# Side-chain swaps in a minibinder against orotate phosphoribosyltransferase

Target, orotate phosphoribosyltransferase from a Nitrospirota bacterium: MLSHPKYRRLLAELIADHLKGWDIQAVGGMEIGAIPIATAVADYVYDRTGGELRTFVVRKKPKDHGMKHAVEGAFESGDRVLVVDDVLTTGQATIDAITHARAAGLDVRHALVLVDRQEDGGRARVEALGVPLTSLLTLQDLKNLKGQPDP

Starting binder: SEVLEDVEEHMRSLFEVLLEILGAIVELSGGLPETVEEAREFGVGFVEHYKDAFEPYLRAEGVSPEEIERYRRFVQSLLDELKEFLEDLRDAFN

The predicted pose of the binder on its target:
């Protein structure tokens, strides 16, 4: 009975491999979806290297003072940051997170989503901000796994 | 509370995506017991991670201890659904 490592590799390796080269000081994104992902990334970096990756959250409803007060957490001005989210559709949540992070003085180097559903052109809208977007899985990947790729 | 409902709704939505992924992996393997067990381990770890990450957030937002216990029961129901889903898939390949 043989395991099919390439299917399991899709989930575990994609997460692990994408963190290696990104020279990132902080990770965060739009509440609520970014919170578990930022935690996982920070824990992973600590477990692998002993390094402490700072985390931040962009709130949907800033409390008082414009966009720079929407960002909360242990970031420092000028930090090179990764913006994360779980599912990309329109891209609006990721765009908002990038915009608020930049307003707070963060240097947004990359964005990562767990799943890009490839709807409504969200990737293109995010990348138009000059931020590379990586997805761990796409809707096409899910279709390929089920053995029913579109012609 | 509104914040707890938002978290539960978000977790449900993401959990459905998780089941799609794990189901596809198990189906491609032809229901291999090793693959089903690996999917179970991954799925449990995923749900438990999200539980542990969201719980401090809920506390920081002022969610009561009684509602935290409700949240824990909600998470347990997701774990129960995952187990049943994978058992049904395994049985389908017997």
């Amino acid at each position: 009975m043989l395991s099919h490592p390439k299917y399991r590799r899709l989930l575990a390796e994609l997460i692990a491999d994408h963190l290696k080269g990104w020279d990132i000081q902080a990770v965060g994104g739009m509440e609520i979806g970014a919170i578990p992902i930022a935690t996982a990334v920070a824990d992973y970096v600590y477990d692998r290297t002993g390094g402490e990756l700072r985390t931040f959250v962009v709130r949907k409803k800033p409390k008082d003072h414009g966009m720079k007060h929407a960002v909360e957490g242990a970031f420092e001005s000028g930090d090179r940051v990764l913006v994360v989210d779980d599912v990309l559709t329109t891209g609006q949540a990721t765009i908002d997170a990038i915009t608020h992070a930049r307003a707070a003085g963060l240097d947004v180097r990359h964005a990562l989503v767990l799943v890009d559903r490839q709807e409504d052109g969200g990737r293109a809208r995010v990348e138009a901000l000059g931020v590379p977007l990586t997805s761990l899985l796409t809707l096409q990947d899910l279709k390929n796994l089920k053995g029913q790729p579109d012609p | 509370s509104e914040v707890l409902e938002d978290v539960e709704e978000h977790m449900r939505s993401l959990f459905e995506v998780l089941l799609e992924i794990l189901g596809a992996i198990v189906e491609l393997s032809g229901g291999l017991p090793e693959t089903v067990e690996e999917a179970r381990e991954f799925g449990v770890g995923f749900v438990e991670h999200y539980k542990d990450a969201f719980e401090p957030y809920l506390r920081a937002e002022g969610v009561s201890p009684e509602e935290i216990e409700r949240y824990r029961r909600f998470v347990q129901s997701l774990l129960d659904e995952l187990k049943e889903f994978l058992e049904d898939l395994r049985d389908a390949f017997n």

All structures and binding effects described here were predicted by computation, and none was measured experimentally.

## Ala53 to Val

Swapping Ala53 to Val, in helix 2 of the binder, left the prediction about level with the parent, which was the starting design. Alanine rested against the target's Pro36, and the branched valine reached Ile35 as well. The added nonpolar contact brought no clear benefit, and alanine was kept.

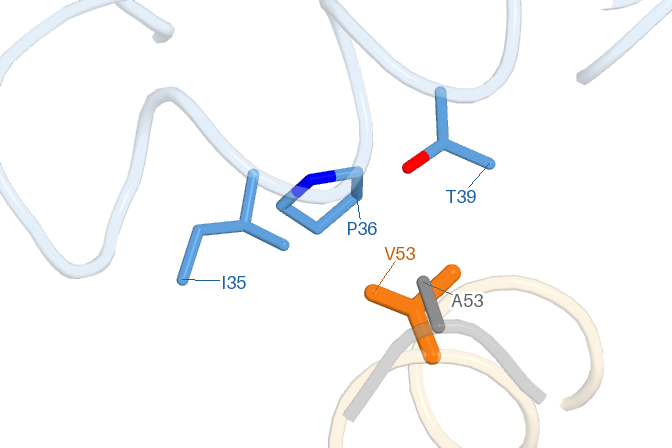
Ala53 to Val beside target Ile35, Pro36 and Thr39, with the old side chain in gray, the new one in orange and target residues in blue. Dashes in these pictures mark polar contacts in a single prediction; only those that persist from model to model count as bonds in the text.

## Val7 to Phe, Leu14 to His and Ile21 to Leu

With Val7 to Phe, Leu14 to His and Ile21 to Leu, all in helix 1, the variant came out far behind in the prediction. In the parent, Val7 lay against target Ile32, Leu14 against Asp86, and Ile21 against Leu137 and Leu142. The variant could not be placed reliably on the target and was dropped. Reshaping these side chains may have spoiled the helix's fit, but no single swap could be blamed.

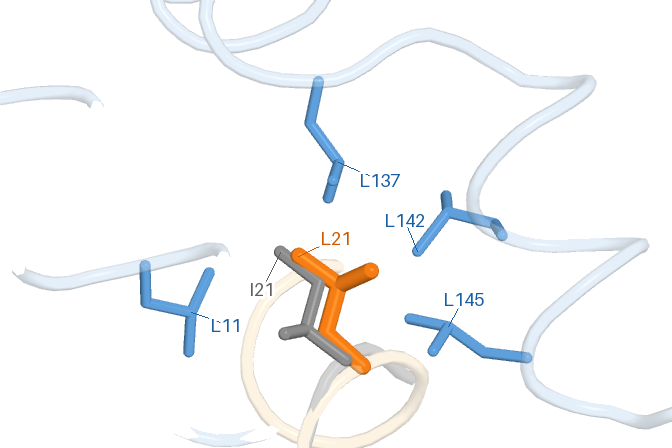
Ile21 to Leu near target Leu11, Leu137, Leu142 and Leu145, with the variant laid onto the parent's pose.

## Tyr57 to Ser

Tyr57 to Ser put the binder far behind its parent in the prediction. This helix 2 tyrosine had hydrogen-bonded to target Glu31 while leaning on Ile35, and with serine the binding position became uncertain. Serine also has a hydroxyl, but probably lacked the reach and nonpolar surface to do either job. Tyrosine stayed.

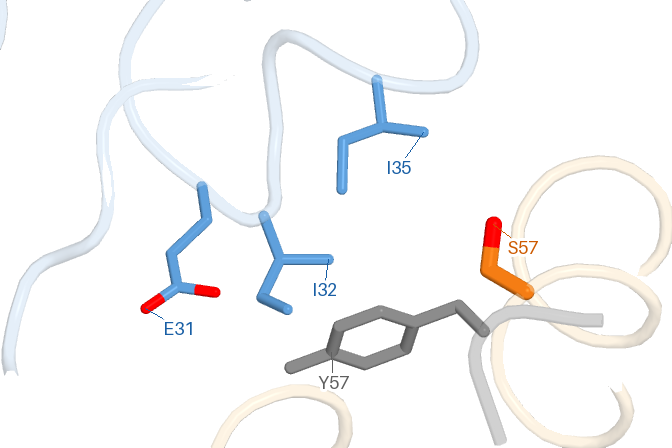
Tyr57 to Ser beside target Glu31, Ile32 and Ile35.

## Glu20 to Lys, Pro33 to Leu and Phe42 to Tyr

The combination of Glu20 to Lys, Pro33 to Leu and Phe42 to Tyr finished far behind in the prediction and was discarded. Glu20, in helix 1, had only grazed target Arg117, Leu142 and Lys146, while the two helix 2 residues had no consistent partners. No dependable pose emerged for the variant. A lysine near the target's positive charges might have been repelled, although the other swaps could have disturbed the binder itself.

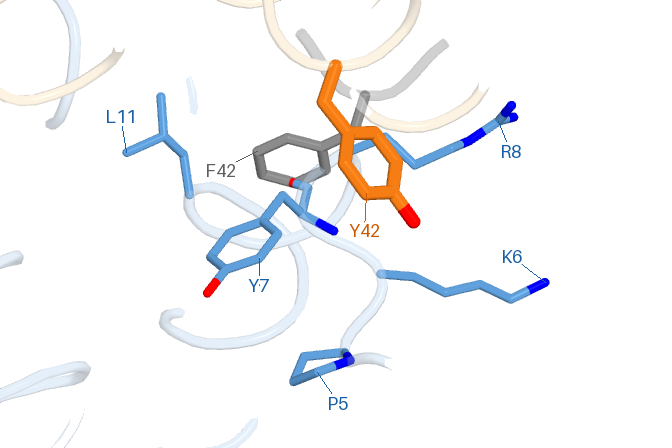
Phe42 to Tyr near target Pro5, Lys6, Tyr7, Arg8 and Leu11.

## Glu38 to Gln

The prediction hardly moved with Glu38 to Gln. Neither side chain held a lasting contact with the target from this site in helix 2, which probably explains why removing the charge mattered little. The parent was retained.

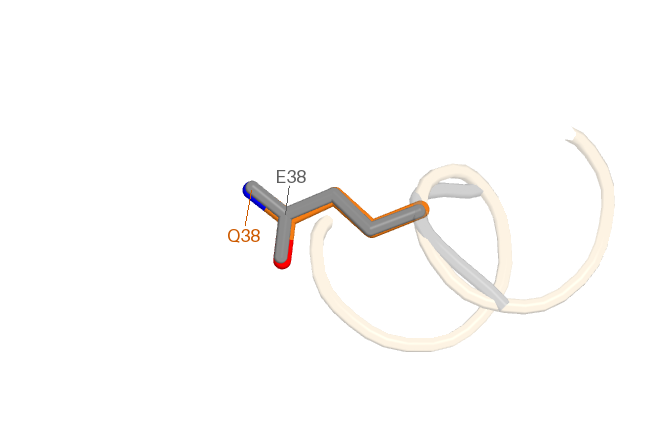
Glu38 to Gln, with the old binder laid onto the new pose and no target residue close enough to be drawn.

## Leu28 to Ala

Leu28 to Ala came out ahead in the prediction, and this variant became the parent. Both side chains met target Leu145 from late in helix 1, so the contacts did not explain the gain. The smaller, helix-favoring alanine may have let the helix settle more comfortably against the target.

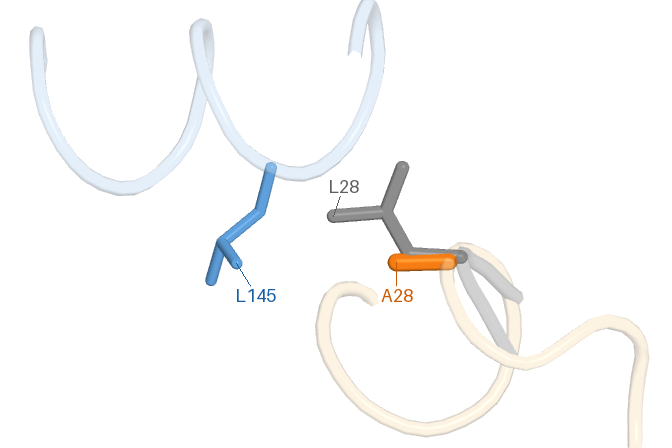
Leu28 to Ala beside target Leu145, with the old binder laid onto the new pose.

## His49 to Tyr

Changing His49 to Tyr in helix 2 moved the design ahead in the prediction. Histidine had touched target Tyr7 and Arg8 and hydrogen-bonded to the backbone of Pro36. Tyrosine preserved these interactions and added packing against His4 and Pro36, while binder Ala24 picked up target Leu142. The larger ring apparently covered more of this surface without giving up the hydrogen bond, and the swap was carried forward.

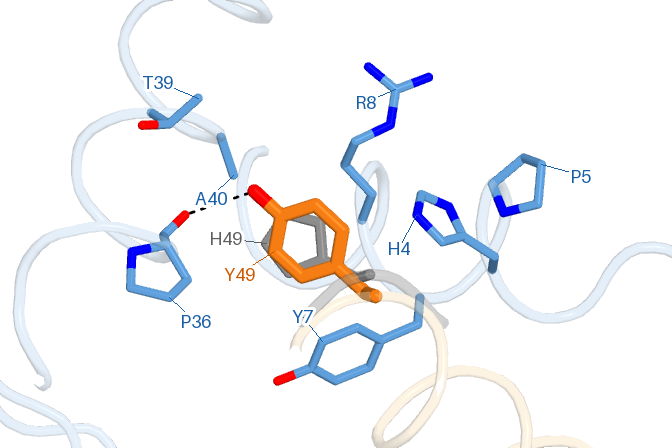
His49 to Tyr among target His4, Tyr7, Arg8, Pro36 and Ala40.

## Tyr57 to Leu

With Tyr57 to Leu, the variant fell far behind in the prediction. Leucine still reached target Ile35 but lost both the packing and the hydrogen bond with Glu31. Binder Val17 and Ala28 also parted from target Val87 and Leu145, respectively, and a new salt bridge from binder Asp6 to target Lys60 did not compensate. Taken with the serine result, this suggested that the site needed a hydrogen-bonding group on a long, bulky side chain. Tyrosine was again kept.

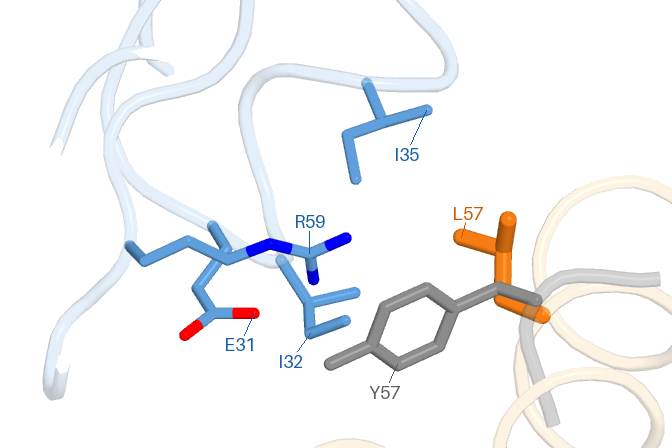
Tyr57 to Leu beside target Glu31, Ile32, Ile35 and Arg59.

## Phe46 to Tyr

The swap of Phe46 to Tyr in helix 2 came out far behind in the prediction and was not adopted. Phenylalanine had sat against target Tyr7, which the new tyrosine only brushed, and the salt bridge between binder Glu27 and target Lys146 disappeared. The extra hydroxyl may have been hard to accommodate in nonpolar surroundings, nudging the binder out of place.

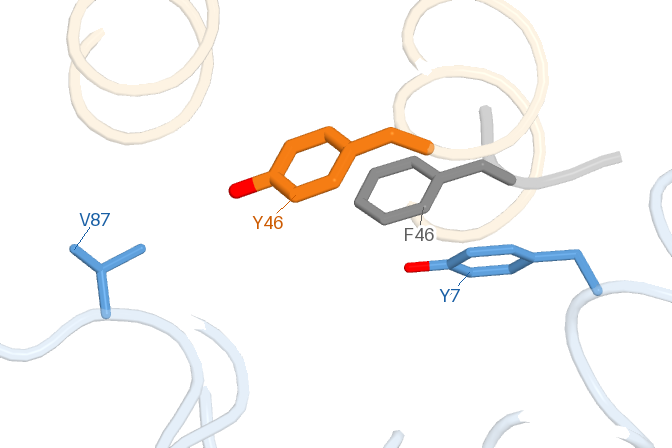
Phe46 to Tyr near target Tyr7 and Val87.

## Ile25 to Pro, Phe42 to Tyr and Asp52 to Gln

Together, Ile25 to Pro, Phe42 to Tyr and Asp52 to Gln left the variant far behind in the prediction. The binder shifted on the target. Position 25 lost its faint contact with target Leu145, position 42 moved from Tyr7 to Leu10, and position 52 gave up its hydrogen bond and packing with His4. Binder Phe46 and Tyr49 also left target Tyr7, and the Glu27 salt bridge to target Lys146 broke. Proline within helix 1 was a plausible cause, since it interrupts backbone hydrogen bonding, but it was not tested alone. None of the swaps was kept.

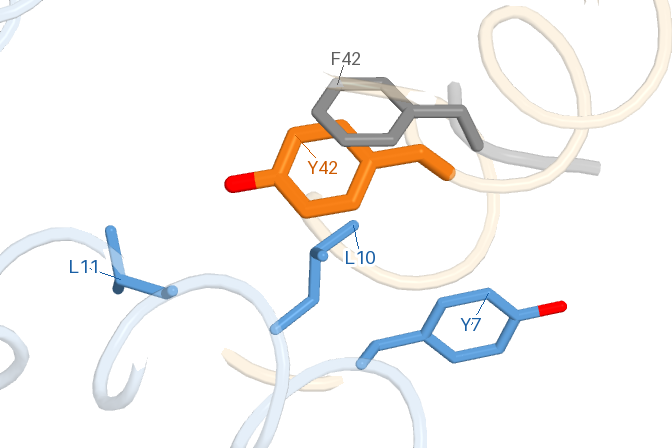
Phe42 to Tyr near target Tyr7, Leu10 and Leu11.

## Gly45 to Asn

Gly45 to Asn came out roughly even with the parent in the prediction. Glycine had skimmed target Ser3, His4 and Tyr7 from helix 2, and asparagine made similarly light contact with His4 and Tyr7. A hydrogen bond appeared between binder Tyr50 and target Tyr7, without evident benefit. The site seemed peripheral, and glycine remained.

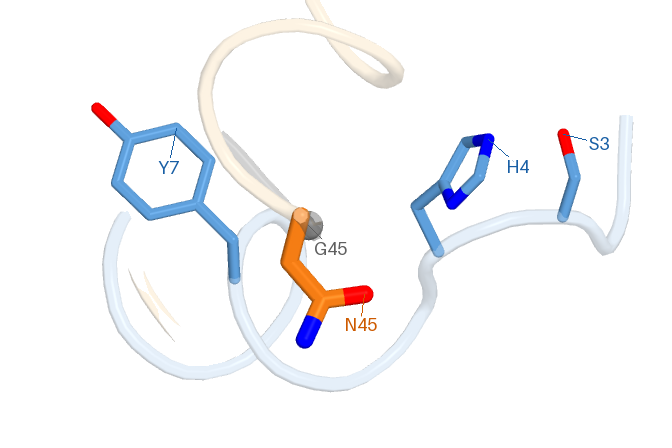
Gly45 to Asn near target Ser3, His4 and Tyr7.

## Phe54 to Leu

The variant carrying Phe54 to Leu pulled ahead in the prediction and became the parent. Phenylalanine had contacted target Ile32 and Pro36 from helix 2, and leucine touched Ile35 too. Binder His10 gained packing with target Ile32, and binder Tyr50 a hydrogen bond to Asp86. Binder Tyr49 left target Tyr7 but gained a hydrogen bond to the Ala40 backbone. The smaller side chain may have suited this nonpolar patch by letting its neighbors seat more closely.

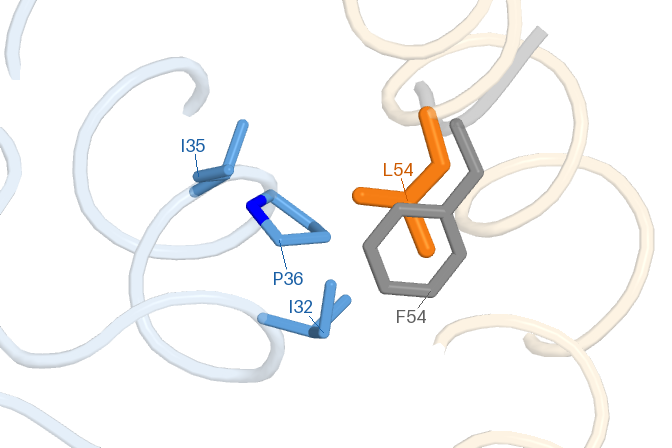
Phe54 to Leu against target Ile32, Ile35 and Pro36.

## Val17 to Thr, Thr35 to Val and Tyr49 to Trp

Val17 to Thr, Thr35 to Val and Tyr49 to Trp jointly came out ahead in the prediction, and all were carried forward. In helix 1, threonine preserved valine's packing with target Val87 and Val115, as suited its similar shape, and added a hydrogen bond to Arg117. Binder position 35 stayed clear of the target.

Tryptophan retained contact with target Arg8, Pro36 and Ala40 and extended to Leu11 and Ile37. It kept the hydrogen bond to the Pro36 backbone but not that to Ala40. Binder Phe46 gained target Leu11 and Leu114, and binder Tyr50 bonded to the Gly33 backbone, while binder Glu48 left target His4. Broader nonpolar packing and the new hydrogen bonds could each have helped, but the swaps' contributions were not separable.

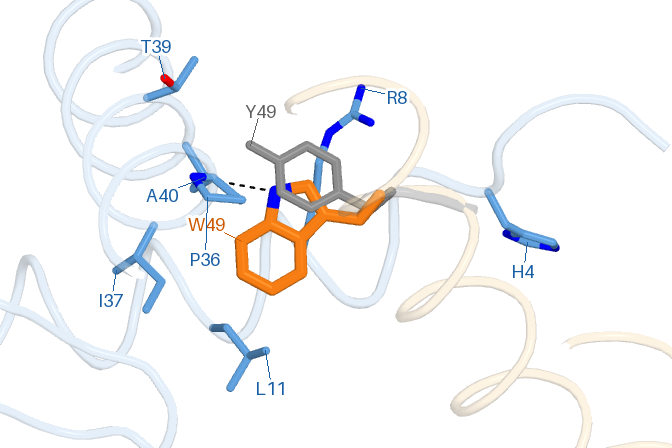
Tyr49 to Trp among target Arg8, Leu11, Pro36, Ile37 and Ala40.

## Ala24 to Val, Leu54 to Pro and Glu61 to Asp

Combining Ala24 to Val, Leu54 to Pro and Glu61 to Asp set the design behind in the prediction. Valine kept alanine's contacts with target Leu142 and Lys146. Proline held Ile32 and Pro36 but lost Ile35, and may have strained helix 2. The shorter aspartate maintained the salt bridge to target Arg59 and touched Lys63, yet lay near the like-charged Glu31. Binder Phe46 lost target Leu11, although binder Glu38 and Tyr50 gained contacts with Tyr7 and Gly33, respectively. Either helix strain or charge repulsion could have contributed, and the parent stood.

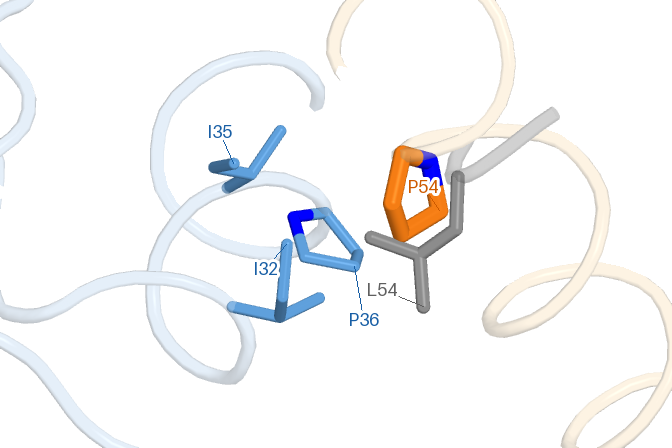
Leu54 to Pro beside target Ile32, Ile35 and Pro36.

## Ile21 to Tyr

Ile21 to Tyr came out behind in the prediction and was set aside. Isoleucine had nestled against target Leu137 and Leu142, whereas tyrosine lay against Val115. Farther along helix 1, Ala24, Glu27 and Ala28 lost their respective target partners Leu142, Lys146 and Leu145. The ring probably fitted poorly among the leucines and lifted this end of the helix away.

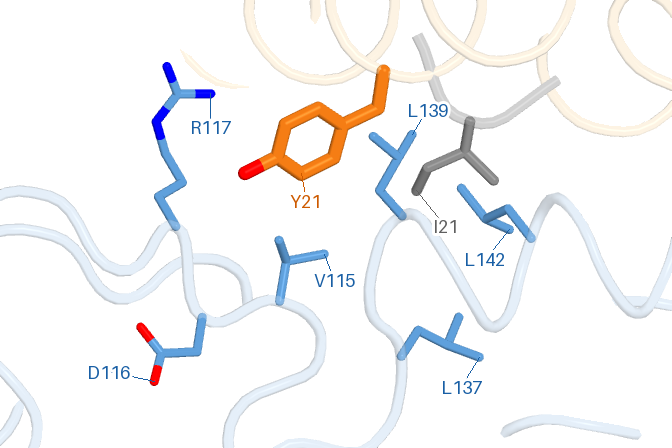
Ile21 to Tyr near target Val115, Arg117, Leu137 and Leu142.

## Leu14 to Ala, Tyr50 to Phe and Leu54 to Phe

The prediction placed the variant with Leu14 to Ala, Tyr50 to Phe and Leu54 to Phe far behind, and it was dropped. Alanine scarcely reached target Asp86, which leucine had covered. Phe50 still lay against Pro36 and Asp86 but, lacking a hydroxyl, lost the hydrogen bonds to Asp86 and the Gly33 backbone. Phe54 touched the same residues as leucine, though it reversed an earlier favorable swap.

Binder His10 lost target Ile32, and binder Phe46 lost Leu11 and Leu114, the latter now touched by binder Trp49. Weaker interactions around target Asp86 offered a likely explanation, shared among the swaps in unknown proportion.

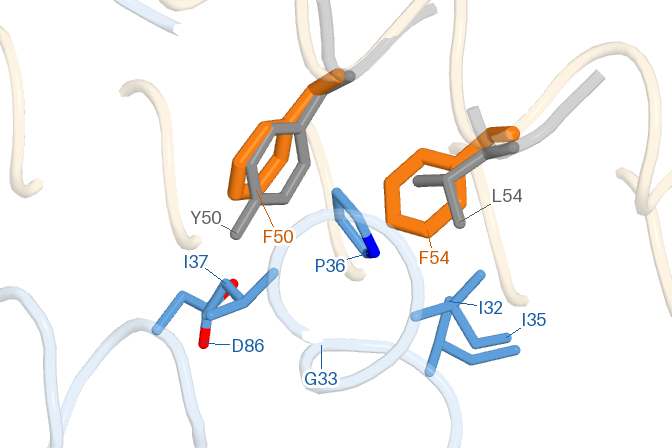
Tyr50 to Phe and Leu54 to Phe near target Ile32, Gly33, Ile35, Pro36 and Asp86.

## Tyr50 to Ala

On its own, Tyr50 to Ala fell behind the parent in the prediction. Alanine made only glancing contact with target Pro36, giving up tyrosine's packing and its hydrogen bonds to Asp86 and the Gly33 backbone. Binder Phe46 also slipped from target Leu11. The ring seemed to fill space while delivering its hydroxyl to polar partners, and tyrosine was retained.

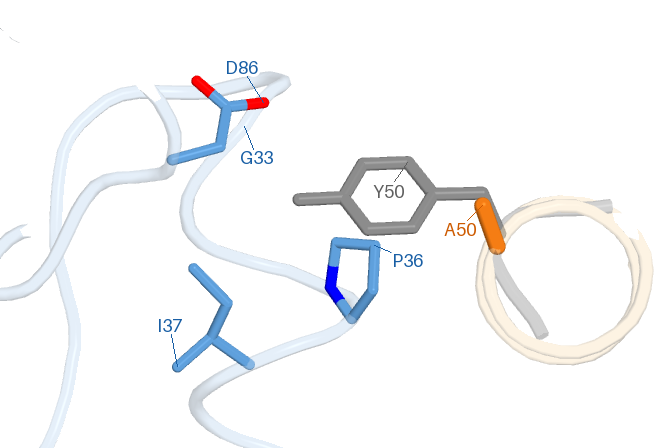
Tyr50 to Ala beside target Gly33, Pro36, Ile37 and Asp86.

## His10 to Trp, Glu20 to Met and Tyr50 to Thr

A variant with His10 to Trp, Glu20 to Met and Tyr50 to Thr came out far behind in the prediction and was not kept. In helix 1, tryptophan preserved histidine's contacts with target Ile32 and Gly33 and its hydrogen bond to Asp86, against which it also packed. Methionine kept Leu139 and added Leu142 but forfeited glutamate's salt bridge to Arg117. Thr50, like alanine, merely grazed Pro36.

Binder Thr17 lost target Val87, and binder Phe46 lost Leu11 and Leu114. The added nonpolar bulk apparently could not offset the missing interactions, though the individual effects remained unresolved.

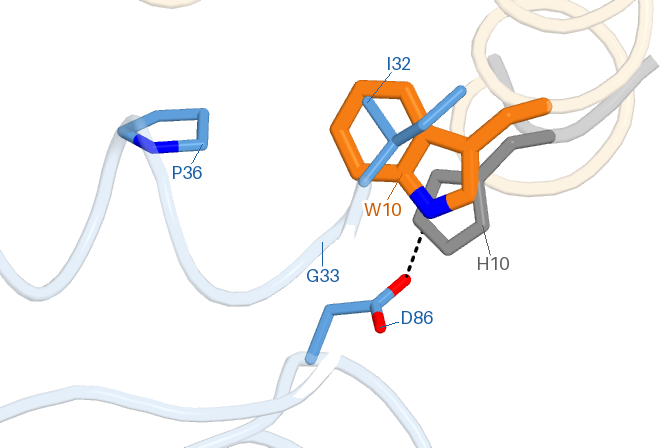
His10 to Trp beside target Ile32, Gly33, Pro36 and Asp86.

## The final design and what the predictions favored

The best design overall carried Val17 to Thr, Leu28 to Ala, Thr35 to Val, His49 to Trp (by way of Tyr) and Phe54 to Leu. It came out far ahead of the starting binder in the prediction, with a confidently modelled interface.

Final binder: SEVLEDVEEHMRSLFETLLEILGAIVEASGGLPEVVEEAREFGVGFVEWYKDALEPYLRAEGVSPEEIERYRRFVQSLLDELKEFLEDLRDAFN

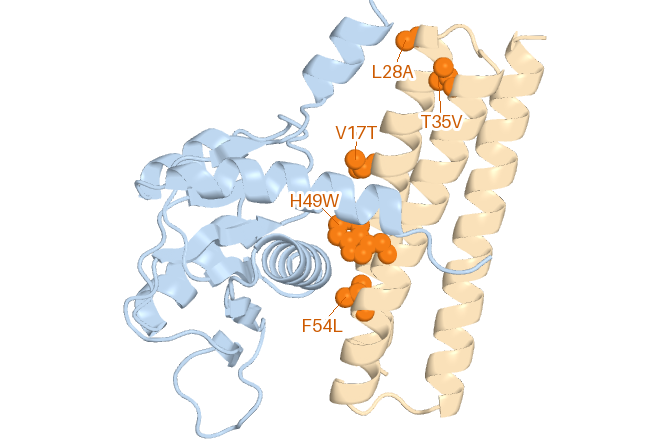
The whole final complex, with the target in pale blue, the binder in pale orange and side chains that differ from the start as orange spheres.

On helix 2, the predictions favored tyrosines that both packed and hydrogen-bonded: Tyr50 at target Gly33 and Asp86, and Tyr57 at Glu31. They preferred a large aromatic hydrogen-bond donor at position 49 beside target Pro36, phenylalanine at 46 against Leu11 and Leu114, and leucine at 54 against Ile32, Ile35 and Pro36.

On helix 1, they favored isoleucine at 21 against target Leu137 and Leu142, and a small alanine at 28 against Leu145. With less direct evidence, they supported Val7 at target Ile32, His10 and Leu14 at Asp86, and Thr17 at Val87, Val115 and Arg117. Binder Glu20, Glu27 and Glu61 complemented the target's positive Arg117, Lys146 and Arg59, respectively.

The predictions argued against replacing Tyr50 or Tyr57 with smaller side chains, and against tyrosine at 21 or 46. Prolines within the helices and loss of the negative charge at 20 also looked unfavorable, although these were seen only alongside other swaps.